# Edits to a minibinder against a VapC9 PIN-like protein

The target is a VapC9 PIN-like domain-containing protein from Nitrososphaerota.

Target sequence: MVEVICDTSFLIHLATRKIKNMDSINTEIGQIQFVVPSAVLNELKKLSKSQKKKQDAITTLEFARNLKTTQMSGKFADQAIIERVRKRGGIIATVDNELKNKIKSLNGSVMSFSNDKIVLES

Starting binder sequence: DRRERRQRLENAVQFAGFMLQNSQPPSAADMLASALERYYDVDDPEDEEVFQTAFNELAQALGDSPSAKRLLESIKEVLRRRRRRRR

This is the structural model for those sequences.
Amino acid sequence: MVEVICDTSFLIHLATRKIKNMDSINTEIGQIQFVVPSAVLNELKKLSKSQKKKQDAITTLEFARNLKTTQMSGKFADQAIIERVRKRGGIIATVDNELKNKIKSLNGSVMSFSNDKIVLES
Amino acid sequence: DRRERRQRLENAVQFAGFMLQNSQPPSAADMLASALERYYDVDDPEDEEVFQTAFNELAQALGDSPSAKRLLESIKEVLRRRRRRRR
């Protein structure tokens, strides 16, 4: 079973939207486990106190309580994820094109959404 | 609101199914229990249908072990508590 590290944007999408291939990920991609960096949880807490994305953040925090948390050093989620990939590689789930490009440049793997499906891009 | 709440219930149910497929049965049970606590509307028969389908799938995947029975009973207790409170 392979761990997939989620950034904030991917986790919100995972928690709040319909995903067409959720029940076939094992056959299309493989056996995976989504894990949540501590920095991502901290970002969601800040968003849960904001006016705009408050409800999505609350929903996502409640959803994430049932997911494994992974500790990462650093204040900012993107920087922590980039350092983890630089040191140990891995699969990062994100919808942010800038983060995708950075992960790919470090020979990491990117999971994202395409046409309401979870896809492994590299 | 009713649509949003149902969507959140359905998402959690779908993700519990994913957890079962990825060898995480206790996590799947916890996900379903959490969804009942937060999103289930006792007066909405469509929510009952969504729950019952998910519960049956979980029960089939867990089998008949004593630990499976304890997990399923904990979910049933959440539902009983929700029904007693009524909105």

All structures and binding changes described here are computed predictions, not laboratory measurements.

1. The first step makes the edits N11D, F18Y and M31W in the starting binder, and predicted binding is sharply reduced. Originally, Asn11 hydrogen-bonds to the backbone of target Ala15, Phe18 lies against target Met22, Ile25, Ile32 and Phe34, and Met31 rests on target Phe63 and Asn66. The variant cannot be placed reliably, so its contacts are unknown. A lost hydrogen-bond donor, a hydroxyl in a greasy patch or added bulk could each be responsible. The starting design remains the current lead.

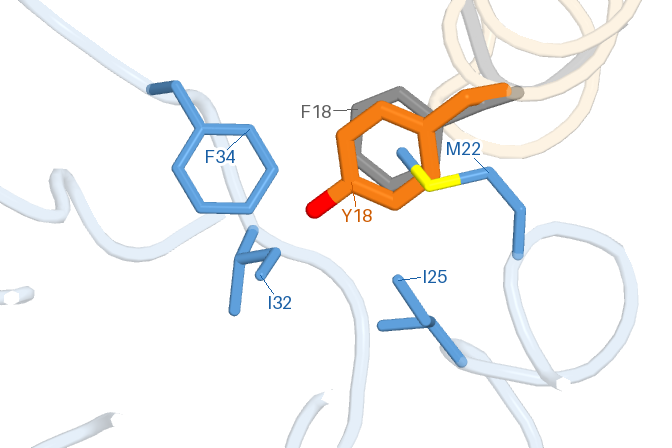
F18Y, with the variant laid onto the earlier design's pose, shows the old side chain in gray, the new in orange, and target Met22, Ile25, Ile32 and Phe34 in blue. Each close-up shows one of several predicted models, with close polar atoms joined by dashes; a bond that most other predictions lack is treated as absent in the text.

2. With Q21R and R38H, predicted binding is improved. In helix 1, Gln21 bonded to the backbone of target Asp23; Arg21 forms a salt bridge with that residue and bonds to the backbone of target Met22. In helix 2, His38 still touches target Glu62, giving up a salt bridge but also escaping the like charge of target Arg65. Either edit may help, and both enter the current lead.

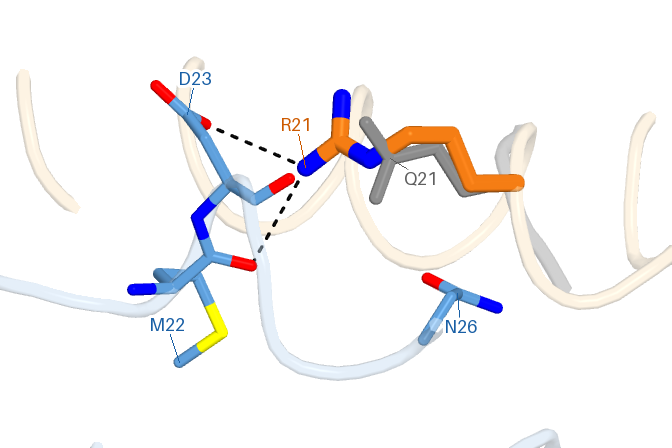
Q21R is shown with target Met22, Asp23 and Asn26.

3. R8Y, in helix 1, gives improved predicted binding. Arg8 formed a salt bridge with target Asp56 and a hydrogen bond with target Thr59. Tyr8 hydrogen-bonds to Asp56 and lays its ring against target Thr16 and Thr59, while binder Asn11 settles against target Ala15. A broad ring with a polar tip seems to suit this partly polar surface, and the edit is kept.

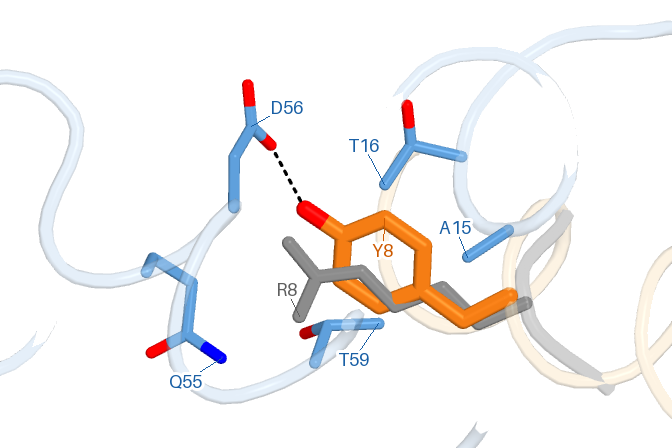
R8Y is shown with target Ala15, Thr16, Gln55, Asp56 and Thr59.

4. Predicted binding is reduced by D30L, in helix 2. Aspartate and leucine both only graze target Asn66, so the nonpolar side chain gains nothing evident. Binder Asn22 loses contact with target Met1, but the contacts offer no clear explanation. Asp30 stays.

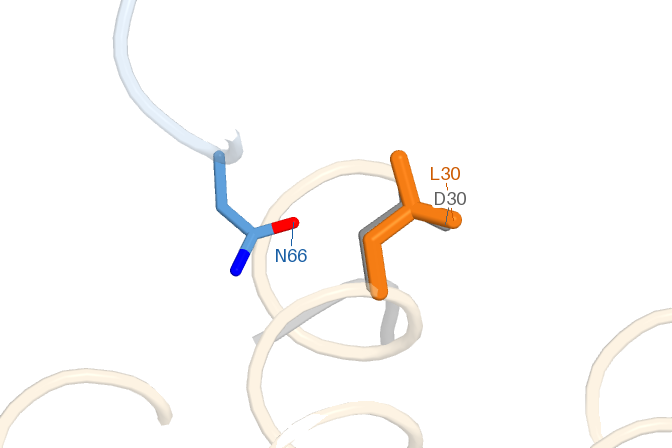
D30L is shown with target Asn66.

5. Q7N and Y39I together leave predicted binding greatly reduced. Gln7 lay along target Lys18, and Tyr39, in helix 2, touched target Thr59 and hydrogen-bonded to target Glu62. Neither shorter replacement holds a lasting contact, and binder Tyr8 and Asn11 lose some of theirs. Lost reach is a plausible cause, and both edits are dropped.

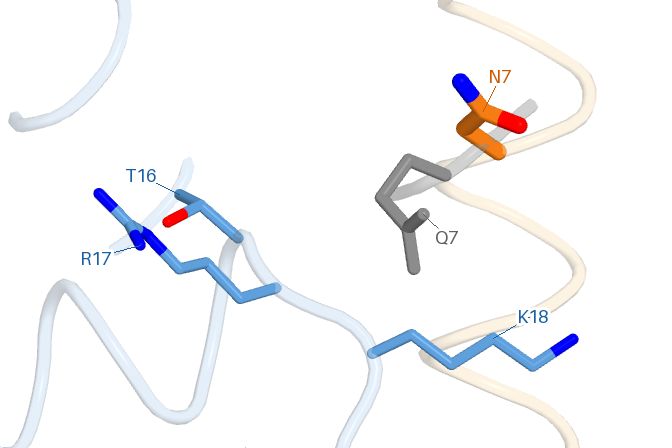
Q7N is shown with target Thr16, Arg17 and Lys18.

6. This step combines Q7T, F15M and D30L, with predicted binding essentially unchanged. Thr7 leaves target Lys18, and Leu30 remains marginal. Met15 preserves the contacts of Phe15 with target Leu14, Phe34, Phe63 and Leu67, though not Met22, suggesting that a flexible hydrophobe can serve here. New hydrogen bonds from the binder's loop to target Gln31 and Ile32 may offset losses. The current lead stands.

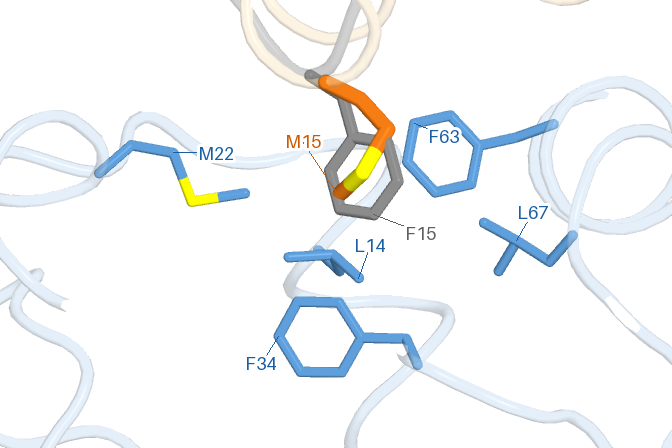
F15M is shown with target Leu14, Met22, Phe34, Phe63 and Leu67.

7. After F18H and Y39L, predicted binding is strongly reduced. His18 adds a hydrogen bond to the backbone of target Ile32 but no longer reaches target Ile25, and its polar ring is probably a poorer match for the hydrophobic patch. Leu39 gives up the tyrosine's hold on target Thr59 and Glu62. Neither edit is retained.

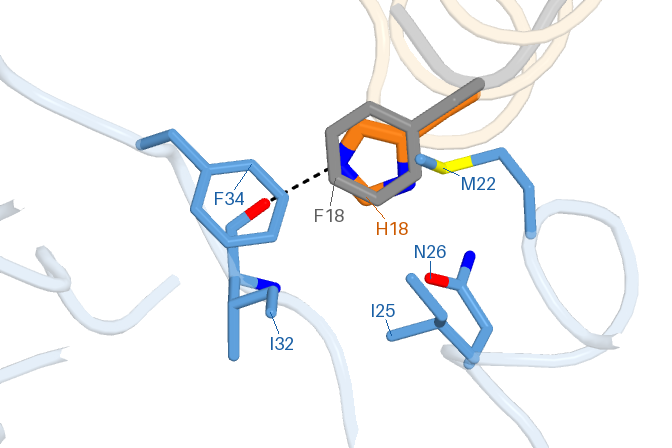
F18H is shown with target Met22, Ile25, Asn26, Ile32 and Phe34.

8. Q7D, M31H and H38R bring a large reduction in predicted binding. Asp7 scarcely meets target Lys18 despite their opposite charges. His31 keeps target Phe63 but loses Asn66, and may suit that aromatic neighbor less well than methionine does. Arg38 restores the salt bridge to target Glu62, which does not rescue the combination. All three are set aside.

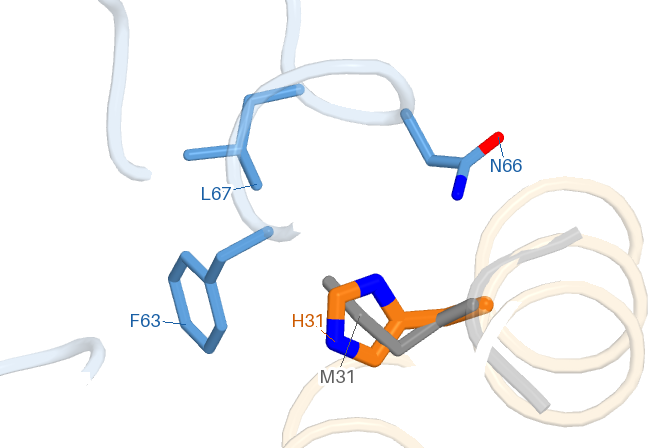
M31H is shown with target Phe63, Asn66 and Leu67.

9. When Y8L and Y39L replace two tyrosines, predicted binding is reduced. Leu8 still covers target Thr16 and Thr59 but cannot hydrogen-bond to target Asp56, and Leu39 again falls away from the target. The phenolic groups appear to supply reach and bonding to acidic residues that leucine lacks, although their shares cannot be separated. Both tyrosines stay.

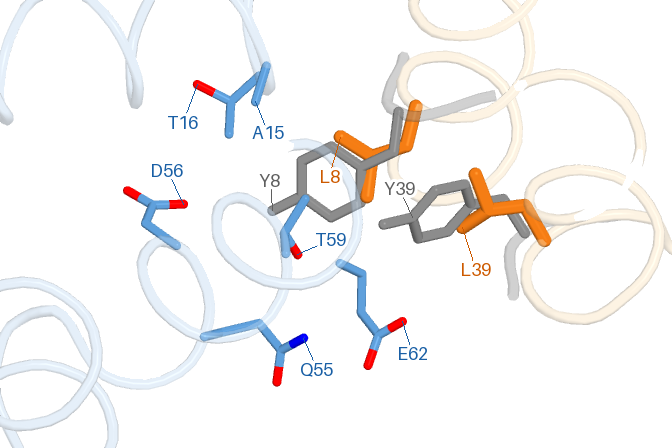
Y8L and Y39L are shown with target Ala15, Thr16, Gln55, Asp56, Thr59 and Glu62.

10. Reduced predicted binding follows Q7L, M19Q and R21K. Leu7 touches target Arg17 as well as Lys18, and position 19 only skims target Asn66 and Leu67 with either side chain. Lys21 keeps the positive charge, yet bonds to the backbone of target Asp23 without forming the salt bridge. Arginine's longer, forked end may matter beyond its charge. The current lead is retained.

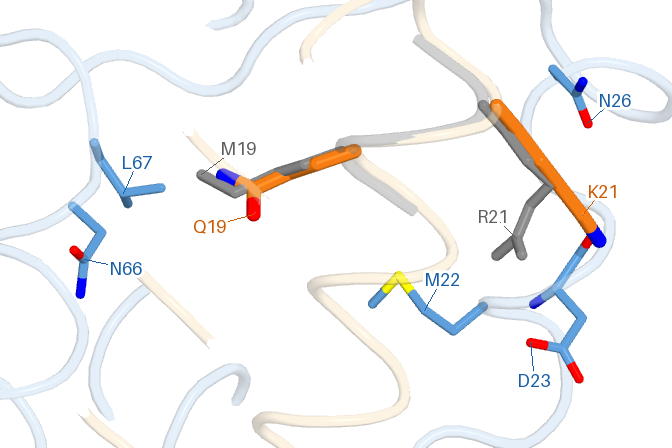
R21K and M19Q are shown with target Met22, Asp23, Asn26, Asn66 and Leu67.

11. For F18R with R21T, predicted binding is markedly reduced. Arg18 hydrogen-bonds to target Asn26 and the Ile32 backbone, but loses target Phe34 and brings charge to a nonpolar patch. The short Thr21 loses the salt bridge to target Asp23. As in step 7, new hydrogen bonds seem a poor trade for the phenyl ring, though a second edit again clouds the inference. Both are discarded.

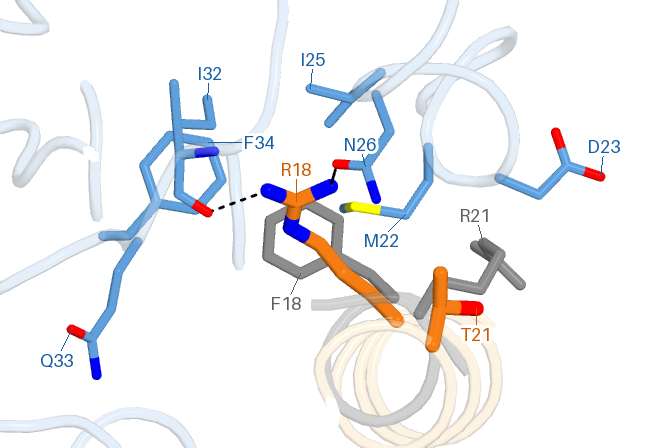
F18R and R21T are shown with target Met22, Asp23, Ile25, Asn26, Ile32, Gln33 and Phe34.

12. N11H alone results in reduced predicted binding. The amide of Asn11 hydrogen-bonds to the backbone of target Leu14, Ala15 and Arg17; of these bonds, His11 keeps only the one to Leu14. Binder Gln7 also slips off target Lys18. A compact amide probably fits this stretch of backbone better than a rigid ring, and Asn11 stays.

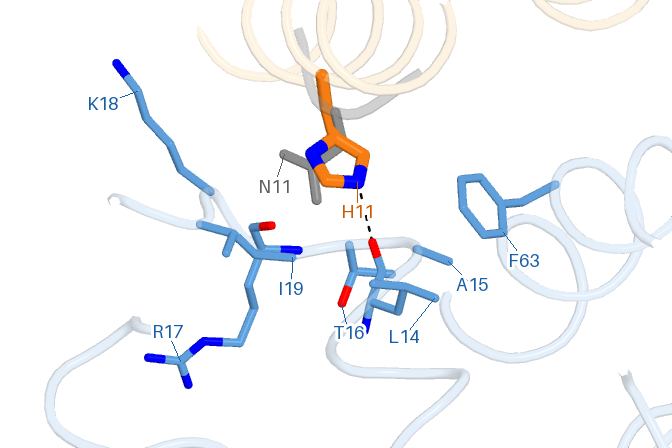
N11H is shown with target Leu14, Ala15, Thr16, Arg17, Lys18, Ile19 and Phe63.

13. With Q14M, F15N and N22H, all in helix 1, predicted binding is severely reduced. No trustworthy arrangement of the complex emerges, so only the old contacts can be read. Gln14 bonded to the backbone of target Ile19, Phe15 filled the hydrophobic site by target Phe34 and Phe63, and Asn22 bonded to target Asn26 and the Ile32 backbone. Any of these could be disrupted, and the edits are dropped.

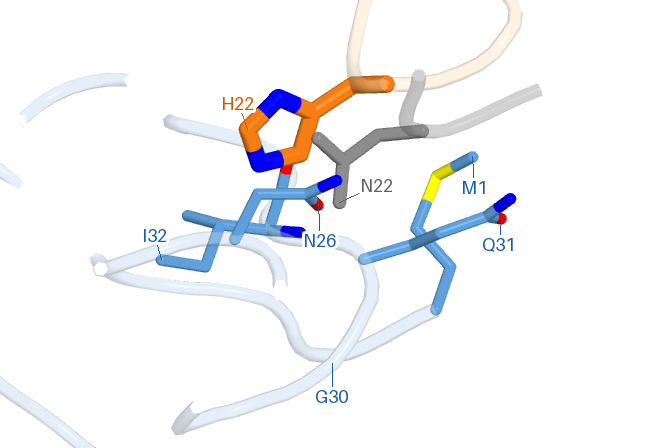
N22H is shown with target Met1, Asn26, Gly30, Gln31 and Ile32.

14. Q14P and D30E leave predicted binding much reduced. Pro14 still touches target Met22 but cannot make the glutamine's hydrogen bond to the Ile19 backbone, while Glu30 only brushes target Asn66. Proline tends to distort helices, which could explain why binder Gln7, Tyr8 and Asn11 also shed contacts. Neither edit goes forward.

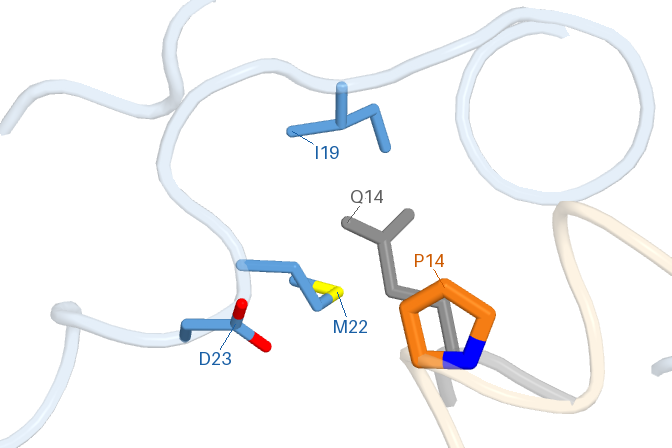
Q14P is shown with target Ile19, Met22 and Asp23.

15. Made by itself, Q7L leaves predicted binding about the same. Leucine lies against target Lys18 as glutamine did, so the amide appears dispensable. Binder Asn11 loses its bond to target Leu14 and its packing with Ala15, and Tyr39 leaves target Thr59, suggesting that such shifts need not be costly. The result also points toward the other edits in step 10. Gln7 is kept.

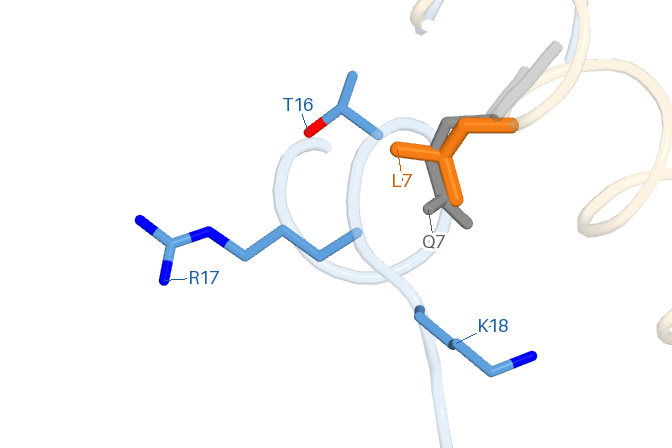
Q7L is shown with target Thr16, Arg17 and Lys18.

16. Predicted binding is improved by L9F, A12F and E77A. In helix 1, Ala12 hardly reached target Phe63, whereas Phe12 fits against target Thr59, Glu62 and Phe63. Binder Ser23, Gln24 and Tyr39 gain hydrogen bonds too. Position 9 and position 77, in helix 4, have no persistent target contact before or after. Filling the space at position 12 is the likeliest explanation, though it is not tested alone. All three edits join the current lead.

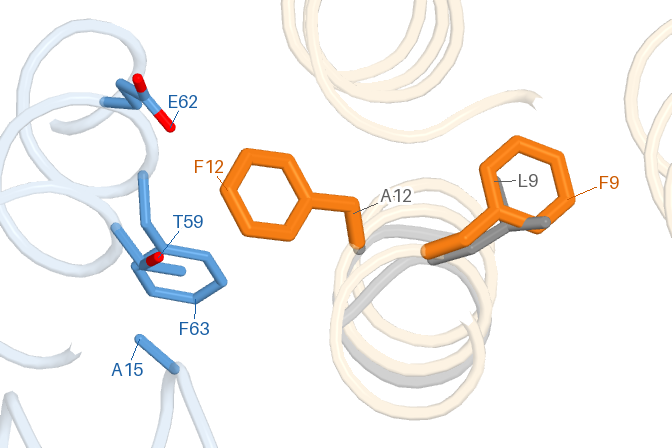
A12F and L9F are shown with target Ala15, Thr59, Glu62 and Phe63.

17. S34T, in helix 2, leaves predicted binding effectively unchanged. Threonine preserves the serine's hydrogen bond to target Asn66 and adds contact with target Glu62, while binder Gln24 loses its bond to the target Ile32 backbone. Either small hydroxyl side chain seems adequate, and Ser34 remains.

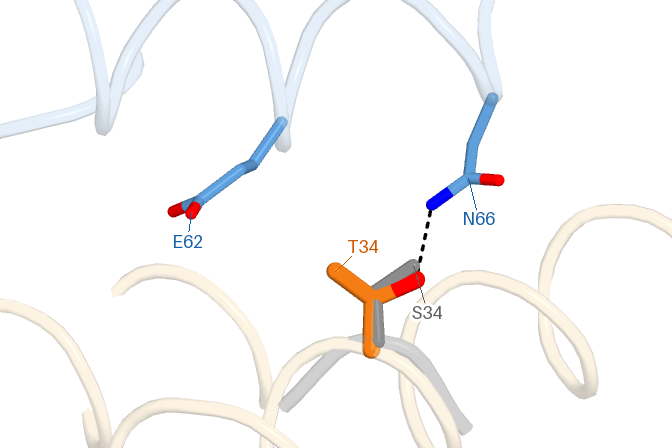
S34T is shown with target Glu62 and Asn66.

18. The single edit N22S leaves predicted binding sharply reduced. Asn22, at the end of helix 1, hydrogen-bonds to target Asn26 and the Ile32 backbone. Ser22 makes neither bond, and its neighbor Ser23 lets go of target Gln31. Serine is probably too short to bridge a gap that the amide spans. Asn22 stays.

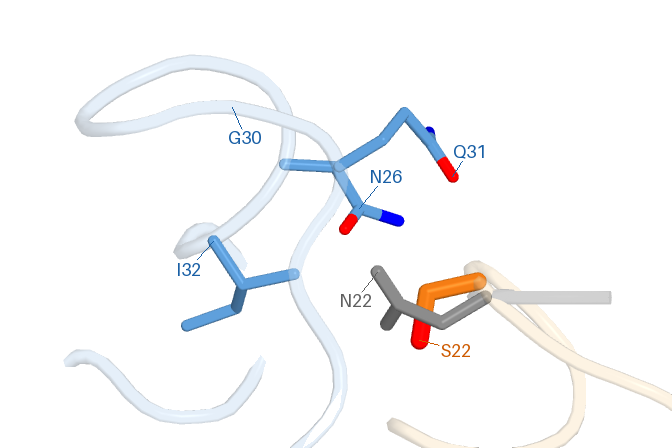
N22S is shown with target Asn26, Gly30, Gln31 and Ile32.

19. With E4R, early in helix 1, predicted binding is greatly reduced. Glu4 sits near the like-charged target Asp56, but Arg4 forms no salt bridge there and only grazes target Gln55. Binder Tyr8 loses Gln55, loop hydrogen bonds to target Gln31 and Ile32 disappear, and binder Arg82 approaches target Arg65. A shift of the whole binder may be involved, as the local contacts do not explain the drop. Glu4 is retained.

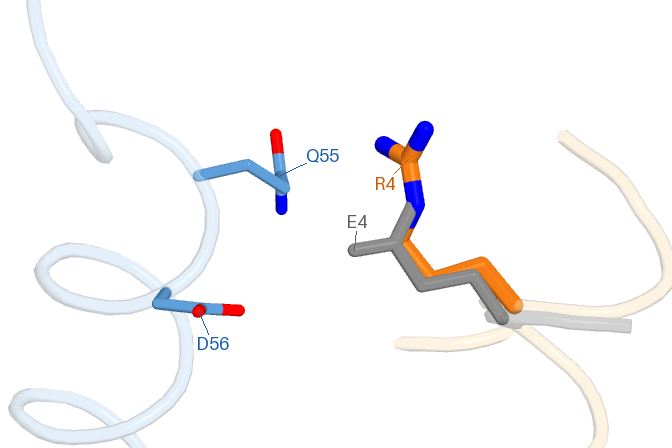
E4R is shown with target Gln55 and Asp56.

The best design overall comes from step 16 and carries R8Y, L9F, A12F, Q21R, R38H and E77A. Its predicted binding is greatly improved over the start, and its interface is modelled with confidence.

Final binder sequence: DRRERRQYFENFVQFAGFMLRNSQPPSAADMLASALEHYYDVDDPEDEEVFQTAFNELAQALGDSPSAKRLLESIKAVLRRRRRRRR

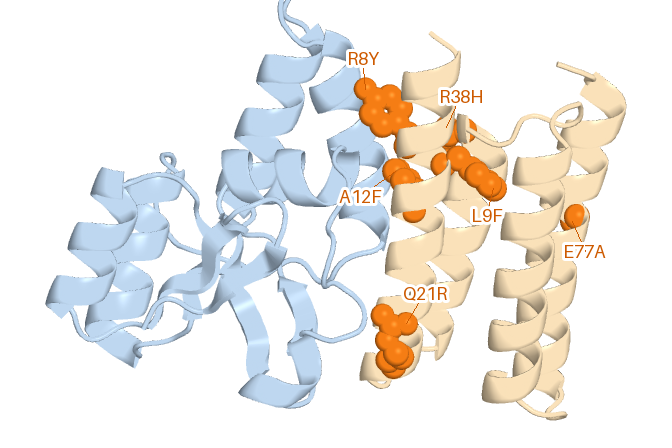
The final complex has the target in pale blue, the binder in pale orange, and side chains that differ from the start as orange spheres.

Against this target, the predictions favor a hydrophobic center on helix 1 of the binder. Phe15 and Phe18 cover the patch formed by target Leu14, Met22, Ile25, Ile32, Phe34, Phe63 and Leu67, while Phe12 and, from helix 2, Met31 extend the coverage around target Phe63. Methionine appears tolerable at position 15, though it is tested only alongside other edits.

Around that center, the predictions favor polar groups with the right reach. These are amides at binder positions 11, 14 and 22 for the target's backbone, tyrosines at 8 and 39 for target Asp56 and Glu62, arginine at 21 for target Asp23, and a small hydroxyl at 34 for target Asn66. The preferences at 8, 11 and 22 rest on single edits, the others largely on combinations. Position 7 accepts glutamine or leucine.

The predictions disfavor histidine at 11, serine at 22, leucine alone at 30 and arginine at 4, however inviting that charge reversal looks. With less certainty, they also argue against polar residues in the hydrophobic center, aliphatic replacements for Tyr39 and proline within helix 1.